# Shaping a minibinder against a PASTA domain protein

The target is a PASTA domain-containing protein from an unclassified Mycolicibacterium. Its site is a patch of strands bordered by loops.

Target sequence: MKFCAPFAASVLMAGGLLFAGPATAAGDDATETWTMPDVTGKTLAQAQSAIAGLSDDVTFRTVSTDMTGYARPQLSAPSWTVCATAPRPGGTITAKTTVIFGVVRLHSEPC

Starting 81-residue minibinder: DEEFENLEEQAEELAEQAVKYFLKQEGVSPGEISLKYSSSPGNSSFAFSLRKGDKTYRLIYNLTKEGDDLRLNLTIKKDEQ

Predicted starting complex, target first:
Amino acid sequence: MKFCAPFAASVLMAGGLLFAGPATAAGDDATETWTMPDVTGKTLAQAQSAIAGLSDDVTFRTVSTDMTGYARPQLSAPSWTVCATAPRPGGTITAKTTVIFGVVRLHSEPC
Amino acid sequence: DEEFENLEEQAEELAEQAVKYFLKQEGVSPGEISLKYSSSPGNSSFAFSLRKGDKTYRLIYNLTKEGDDLRLNLTIKKDEQ
């Protein structure tokens, strides 16, 4: 009959707030998310493979850009080093996210 | 459309990192940064003006769609005042 839970009810209601990860992900939709891996310092080929490996079902769009301003095309992915990413490492990826790699020449241009 | 718009969001985030990379390579301490954004269907630009002392740098990202290809190009120009 009577609602009488001075401690137990508060624990049940507050339980979800203490667990930020899954409760946050299950908030108001079923959109699947992934975490952007830290691929800085890797080759563009390795970075592309890391993103492709996030899911067997989802194909993520990726784009690379020359960070030096010389607008050089990345014709051979193993020849470029990733110095920056969007999303940043630890950021959120969804199926609609386009991942960008900012790159420089491997061996000849430092991050 | 949606693919281009999503790329625009990520390009803006990458642009800040590209500015920091450029400042590091030029040995320039962070200074005043301003952003000017412009867009048209299939073409967007993000332009940064960086001022340090009497030097001004313009970093321009151009995002274009050529058929099915999306391209993001950085152009850097140095102006003196």

The binder meets the site with its first helix and fourth strand. All structures here, and every gain, loss or tie, are computed rather than measured. Each step mutates the baseline, meaning the best binder so far.

## Arg61 and the strand contact

Does E3M retain, exceed or fall short of the baseline's predicted binding?

Prediction: It retains it. The helix residue Glu3 forms a salt bridge with target Arg61, while methionine rests against that arginine instead. The charge pair seems dispensable, but the baseline stays unchanged.

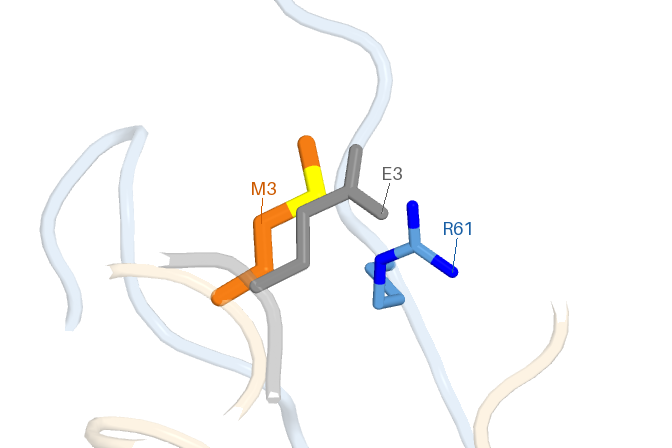
E3M beside Arg61, with the old side chain gray, the new one orange and target residues blue. Each close-up shows one of several predicted models, with close polar atoms joined by dashes; the text goes by what most predictions agree on, which may be fewer bonds.

Is L72F better, worse or a tie?

Prediction: A tie, so Leu72 stays. Either residue at this strand position touches target Thr65 and Ile100 and makes a backbone hydrogen bond to Thr65. The ring finds no new partner.

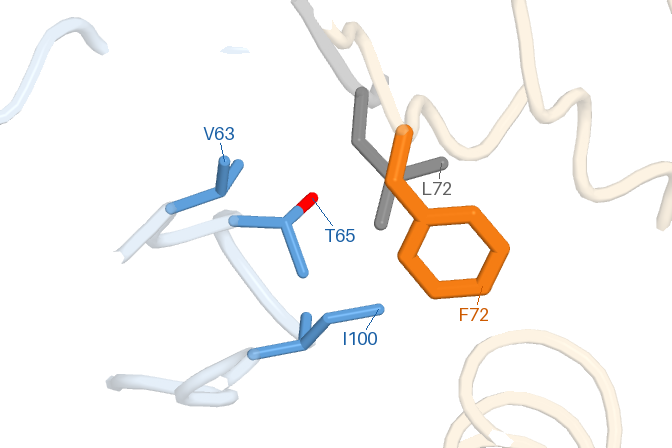
L72F with target Val63, Thr65 and Ile100.

## The helix center and the Met67 patch

After E3T/L14W, does predicted binding go down?

Prediction: Yes. Threonine loses the salt bridge to target Arg61. Leu14, mid-helix, covers target Ala84, Thr85, Ala86, Ile100 and Gly102; tryptophan also reaches Thr65 and Met67, but binder Gln10 loses Ile100. The large ring may crowd this surface, though neither mutation is tested alone.

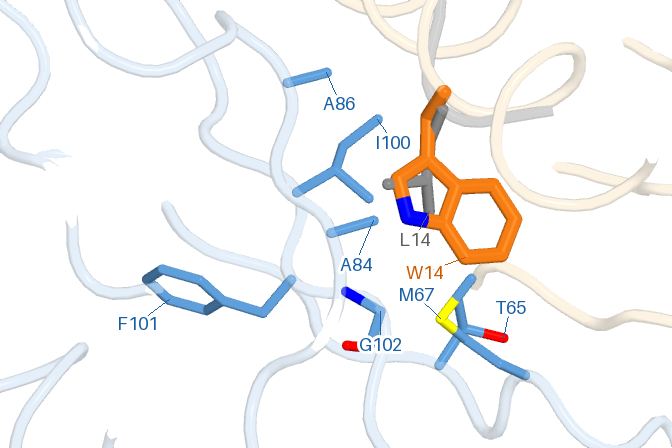
L14W among target Thr65, Met67, Ala84, Ala86 and Ile100.

Does E2D/Q17R/A18F/L72M match, beat or trail the baseline?

Prediction: It trails far behind, with no reliable placement on the target. In the baseline, Glu2 pairs with target Lys96, Gln17 hydrogen-bonds to the Thr85 backbone, Ala18 grazes Met67 and Leu72 lies against Thr65. Arginine near target Arg88, or a ring replacing alanine, could clash, but the cause is unresolved.

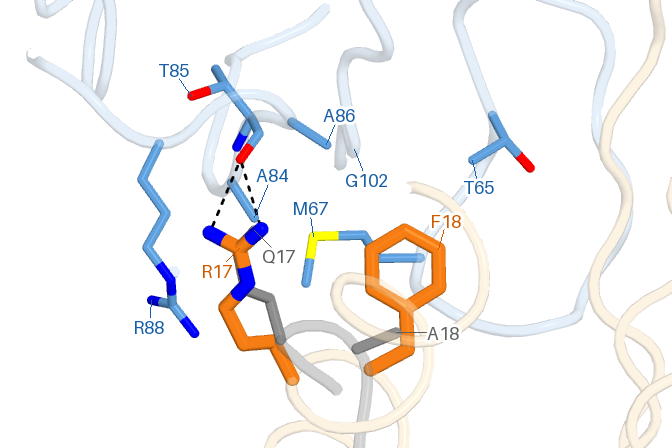
Q17R and A18F near target Met67, Thr85 and Arg88.

Which label fits Y21A: better, worse or tie?

Prediction: Worse by far, and no dependable pose emerges. Tyr21, late in the helix, sits against target Met67, Val104 and Cys111 and hydrogen-bonds to the Pro110 backbone. Alanine has neither ring nor hydroxyl, so this lone mutation suggests that tyrosine is an anchor.

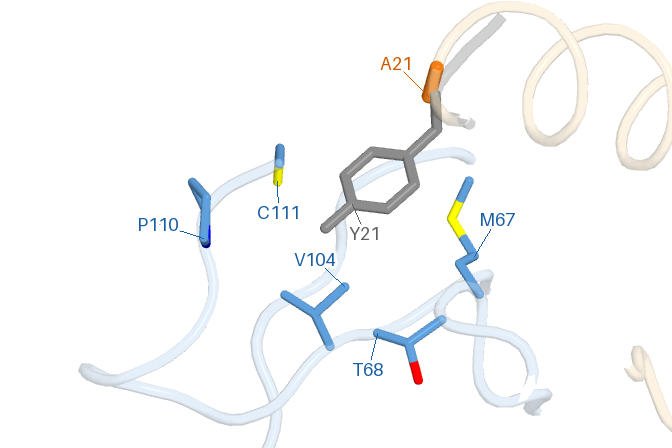
Y21A with target Met67, Val104, Pro110 and Cys111.

Does E3Q/L74V lower predicted binding?

Prediction: Yes, it drops. Gln3 only brushes target Arg61. On the strand, Leu74 leans on target Met67 and Gly69, which the shorter valine hardly reaches. Since position 3 can give up its charge, the lost reach is the likelier cause.

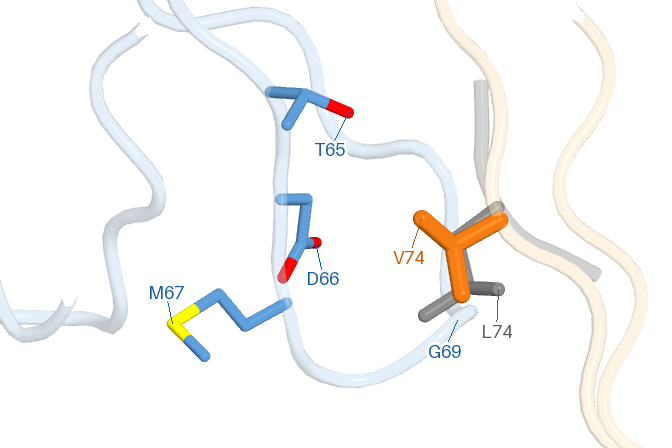
L74V near target Thr65, Asp66, Met67 and Gly69.

## The Arg88 rim and the Ile100 surface

Does E13L retain, exceed or fall short of the baseline's predicted binding?

Prediction: It exceeds it and becomes the baseline. Helical Glu13 contacts target Ala86 and forms a salt bridge with Arg88, whereas leucine merely grazes Ala86. The contacts do not explain the gain, although leucine may be easier to shield from water.

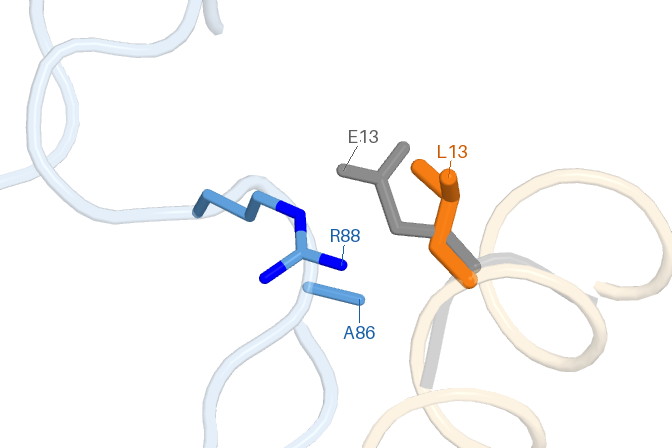
E13L beside target Ala86 and Arg88.

Is L14F/Q25P/L74F/Q81D better, worse or a tie?

Prediction: Worse. The pose shifts, with Phe14 gaining target Thr65 and Met67 but losing Thr85 and Ala86. Phe74 keeps leucine's partners, Pro25 loses a faint contact with target Pro110 and Cys111, and position 81 remains uninvolved. New contacts elsewhere do not compensate. Bulk at 14 or proline in the helix could be responsible.

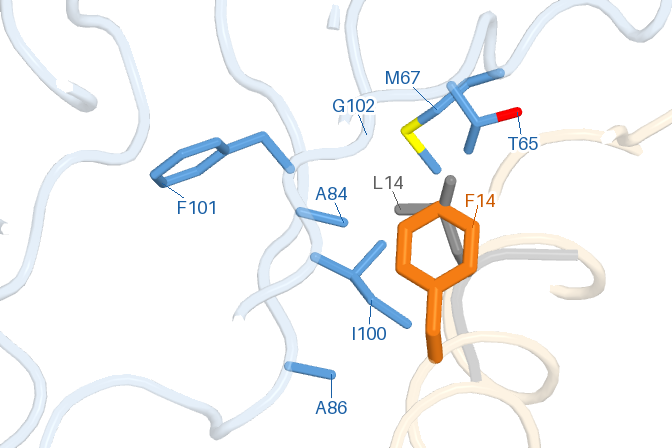
L14F among target Thr65, Met67, Ala84, Ala86 and Ile100.

After L7A/L70F, does predicted binding go down?

Prediction: No, it rises sharply, and both mutations carry forward. On the helix, Ala7 keeps leucine's contact with target Thr98 but gives up Ile100. On the strand, Phe70 replaces leucine against target Arg61, and binder Asp68 gains a backbone hydrogen bond to that arginine. Aromatic rings suit arginine's flat, charged group, and alanine may make room, but the credit cannot be divided.

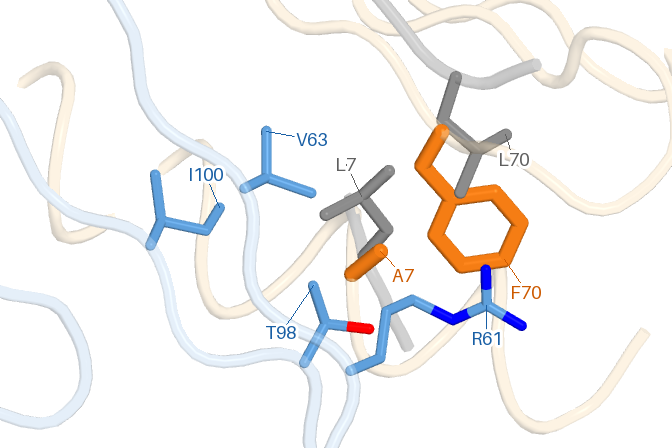
L7A and L70F with target Arg61, Val63, Thr98 and Ile100.

Does E3Q/L13M match, beat or trail the baseline?

Prediction: It matches it, so neither mutation is kept. Gln3 trades the salt bridge with target Arg61 for a hydrogen bond. Leu13 now rests on target Ala86 and Arg88, and methionine adds Pro87. Both positions appear to allow some variety.

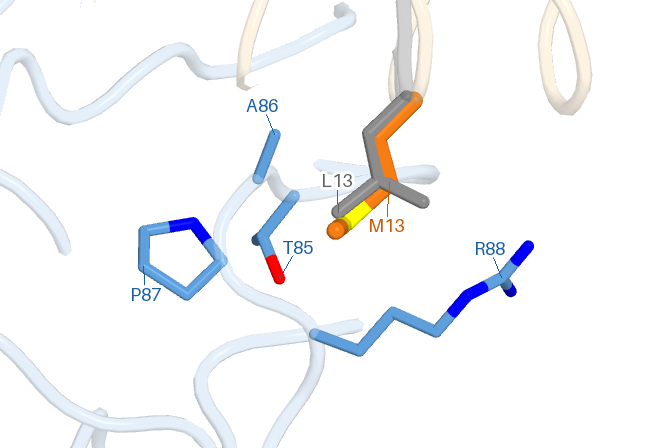
L13M beside target Ala86, Pro87 and Arg88.

Which label fits L14M/N43R/D69N/N73I: better, worse or tie?

Prediction: Better, making this the new baseline. Met14 keeps leucine's partners and adds target Phe101. Among the strand residues, Arg43 has no lasting target contact, Asn69 skims target Arg61 as aspartate does, and Ile73 lightly meets Ala71 as well as Thr65. Flexible methionine plausibly follows the surface more closely, though the others may contribute.

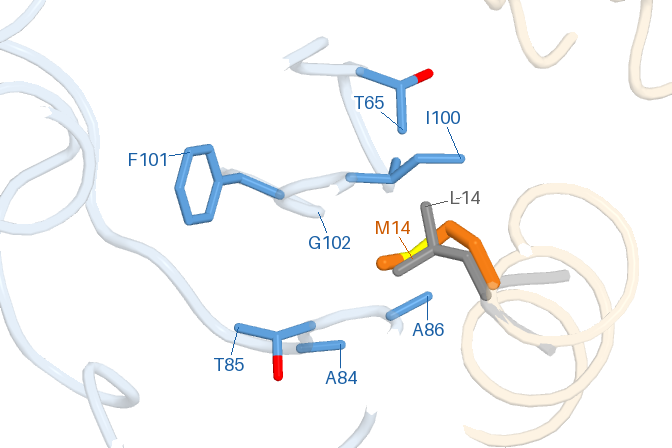
L14M among target Ala84, Ala86, Ile100, Phe101 and Gly102.

## The helix face and its neighboring strand

Does E3W/Q10M/M14T/F70W lower predicted binding?

Prediction: Yes, steeply, leaving no trustworthy pose. Tryptophans replace Glu3 and Phe70, both partners of target Arg61. Methionine displaces Gln10 from its place against target Ala86, Pro87, Thr97 and Ile100. Threonine is probably too short to replace Met14, but any of these mutations could matter.

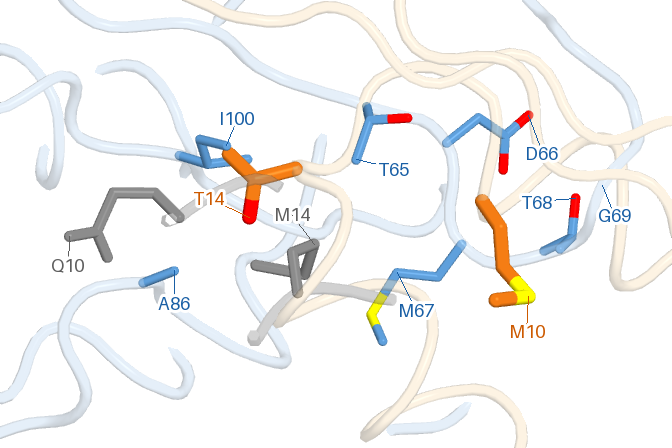
M14T and Q10M, overlaid on the earlier pose, near target Thr65, Met67, Ala86 and Ile100.

Does A7G/Q10G/A11E/Q17M retain, exceed or fall short of the baseline's predicted binding?

Prediction: It falls far short, and its position is uncertain. Glycines remove the side chains of Ala7 and Gln10 and may loosen the helix. Glu11 puts charge where alanine borders the target's hydrophobic Ile100, and Met17 cannot reproduce glutamine's hydrogen bond to target Thr85. No single cause stands out.

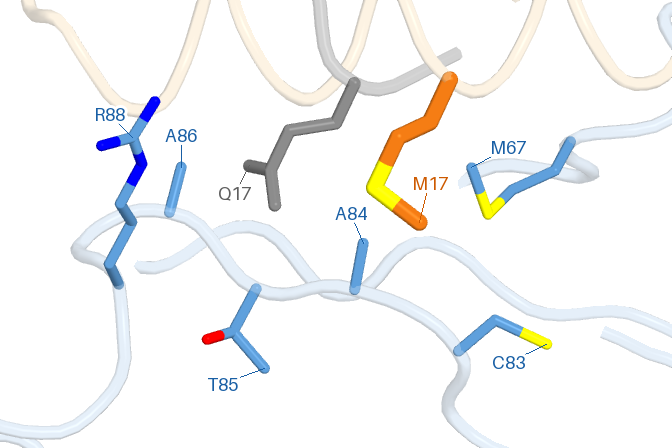
Q17M near target Ala84, Thr85, Ala86 and Arg88.

Is A18S/F70G better, worse or a tie?

Prediction: Much worse. Ser18, like alanine, only grazes target Met67. Gly70 makes a backbone hydrogen bond to target Arg61, but the ring contact is gone. Binder Asp68 loses its bond to Arg61, and Leu72 loses its hold on target Thr65. This suggests that Phe70 helps seat the strand, although serine's effect is not separated.

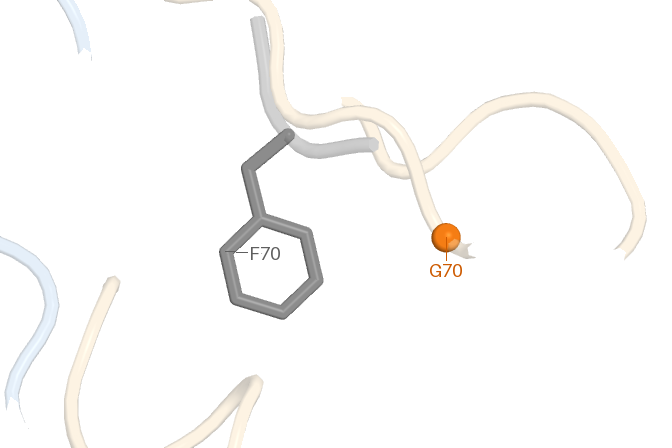
F70G, with the old binder overlaid on the new pose and no target residue close enough to draw.

After N6W, does predicted binding go down?

Prediction: Yes, greatly. Asn6, early in the helix, contacts target Lys96 and Thr97 and hydrogen-bonds to the Thr98 backbone. Tryptophan keeps the first contacts but loses the bond, while binder Leu13 parts from target Ala86 and Arg88. A small polar side chain seems to let the helix lie properly.

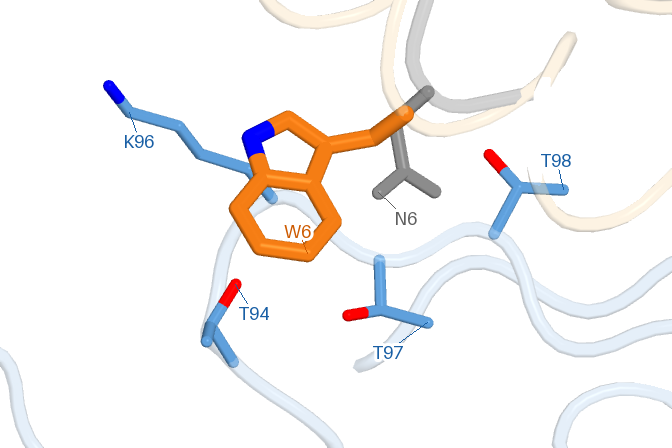
N6W beside target Lys96, Thr97 and Thr98.

Does M14Q/F70L/I73V/L74I match, beat or trail the baseline?

Prediction: It trails badly, without a convincing pose. Gln14 brings a polar amide to the largely nonpolar surface around target Ile100, and Leu70 removes the ring beside Arg61. Val73 shortens a marginal contact, while Ile74 reshapes the side chain facing target Met67. These effects may add up.

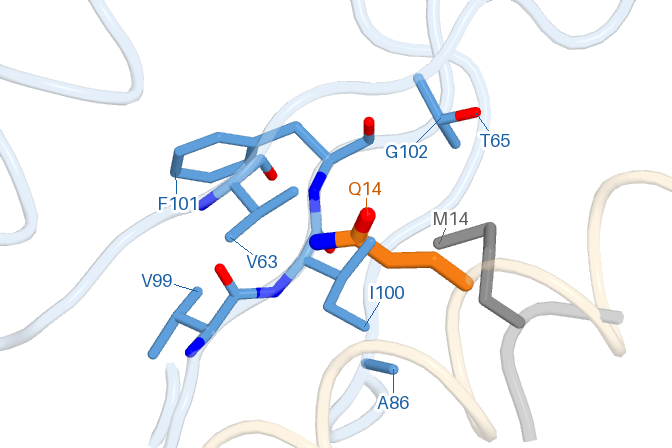
M14Q, overlaid on the earlier pose, near target Ala86, Ile100, Phe101 and Gly102.

## What the target wants

The best design carries L7A/E13L/L14M/N43R/D69N/L70F/N73I. It has a confidently modelled interface and is predicted to bind far better than the start.

Final sequence: DEEFENAEEQAELMAEQAVKYFLKQEGVSPGEISLKYSSSPGRSSFAFSLRKGDKTYRLIYNLTKEGDNFRLILTIKKDEQ

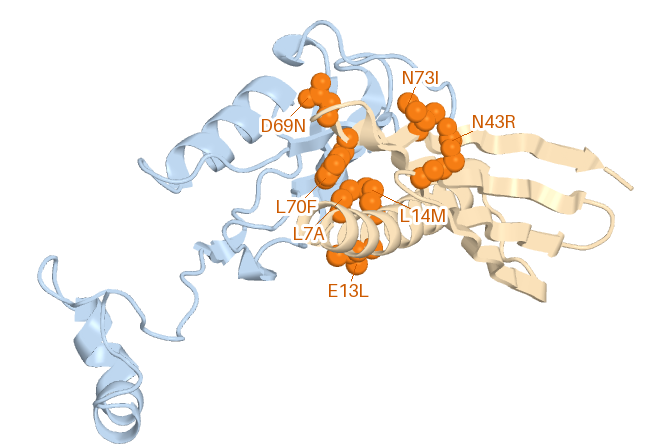
The final complex, with the target pale blue, the binder pale orange and side chains changed from the start as orange spheres.

Along the binder's helix, the predictions favor Tyr21 against the target's Met67 patch, Asn6 bonding to the Thr98 backbone, and a nonpolar leucine or methionine at 13. At 14, they favor flexible, hydrophobic methionine over the target's Ile100 surface. Gln10 and Gln17 keep their contacts in the best design, though neither is tested alone.

On the strand, they favor Phe70 against target Arg61, together with small Ala7 on the helix, and Leu74 reaching target Met67. Position 72 accepts leucine or phenylalanine, and position 3 needs no charge.

The clearest things to avoid are alanine at 21 and tryptophan at 6. Aromatic or polar residues at 14, and glycine at 7, 10 or 70, also accompany predicted losses, though always alongside other mutations.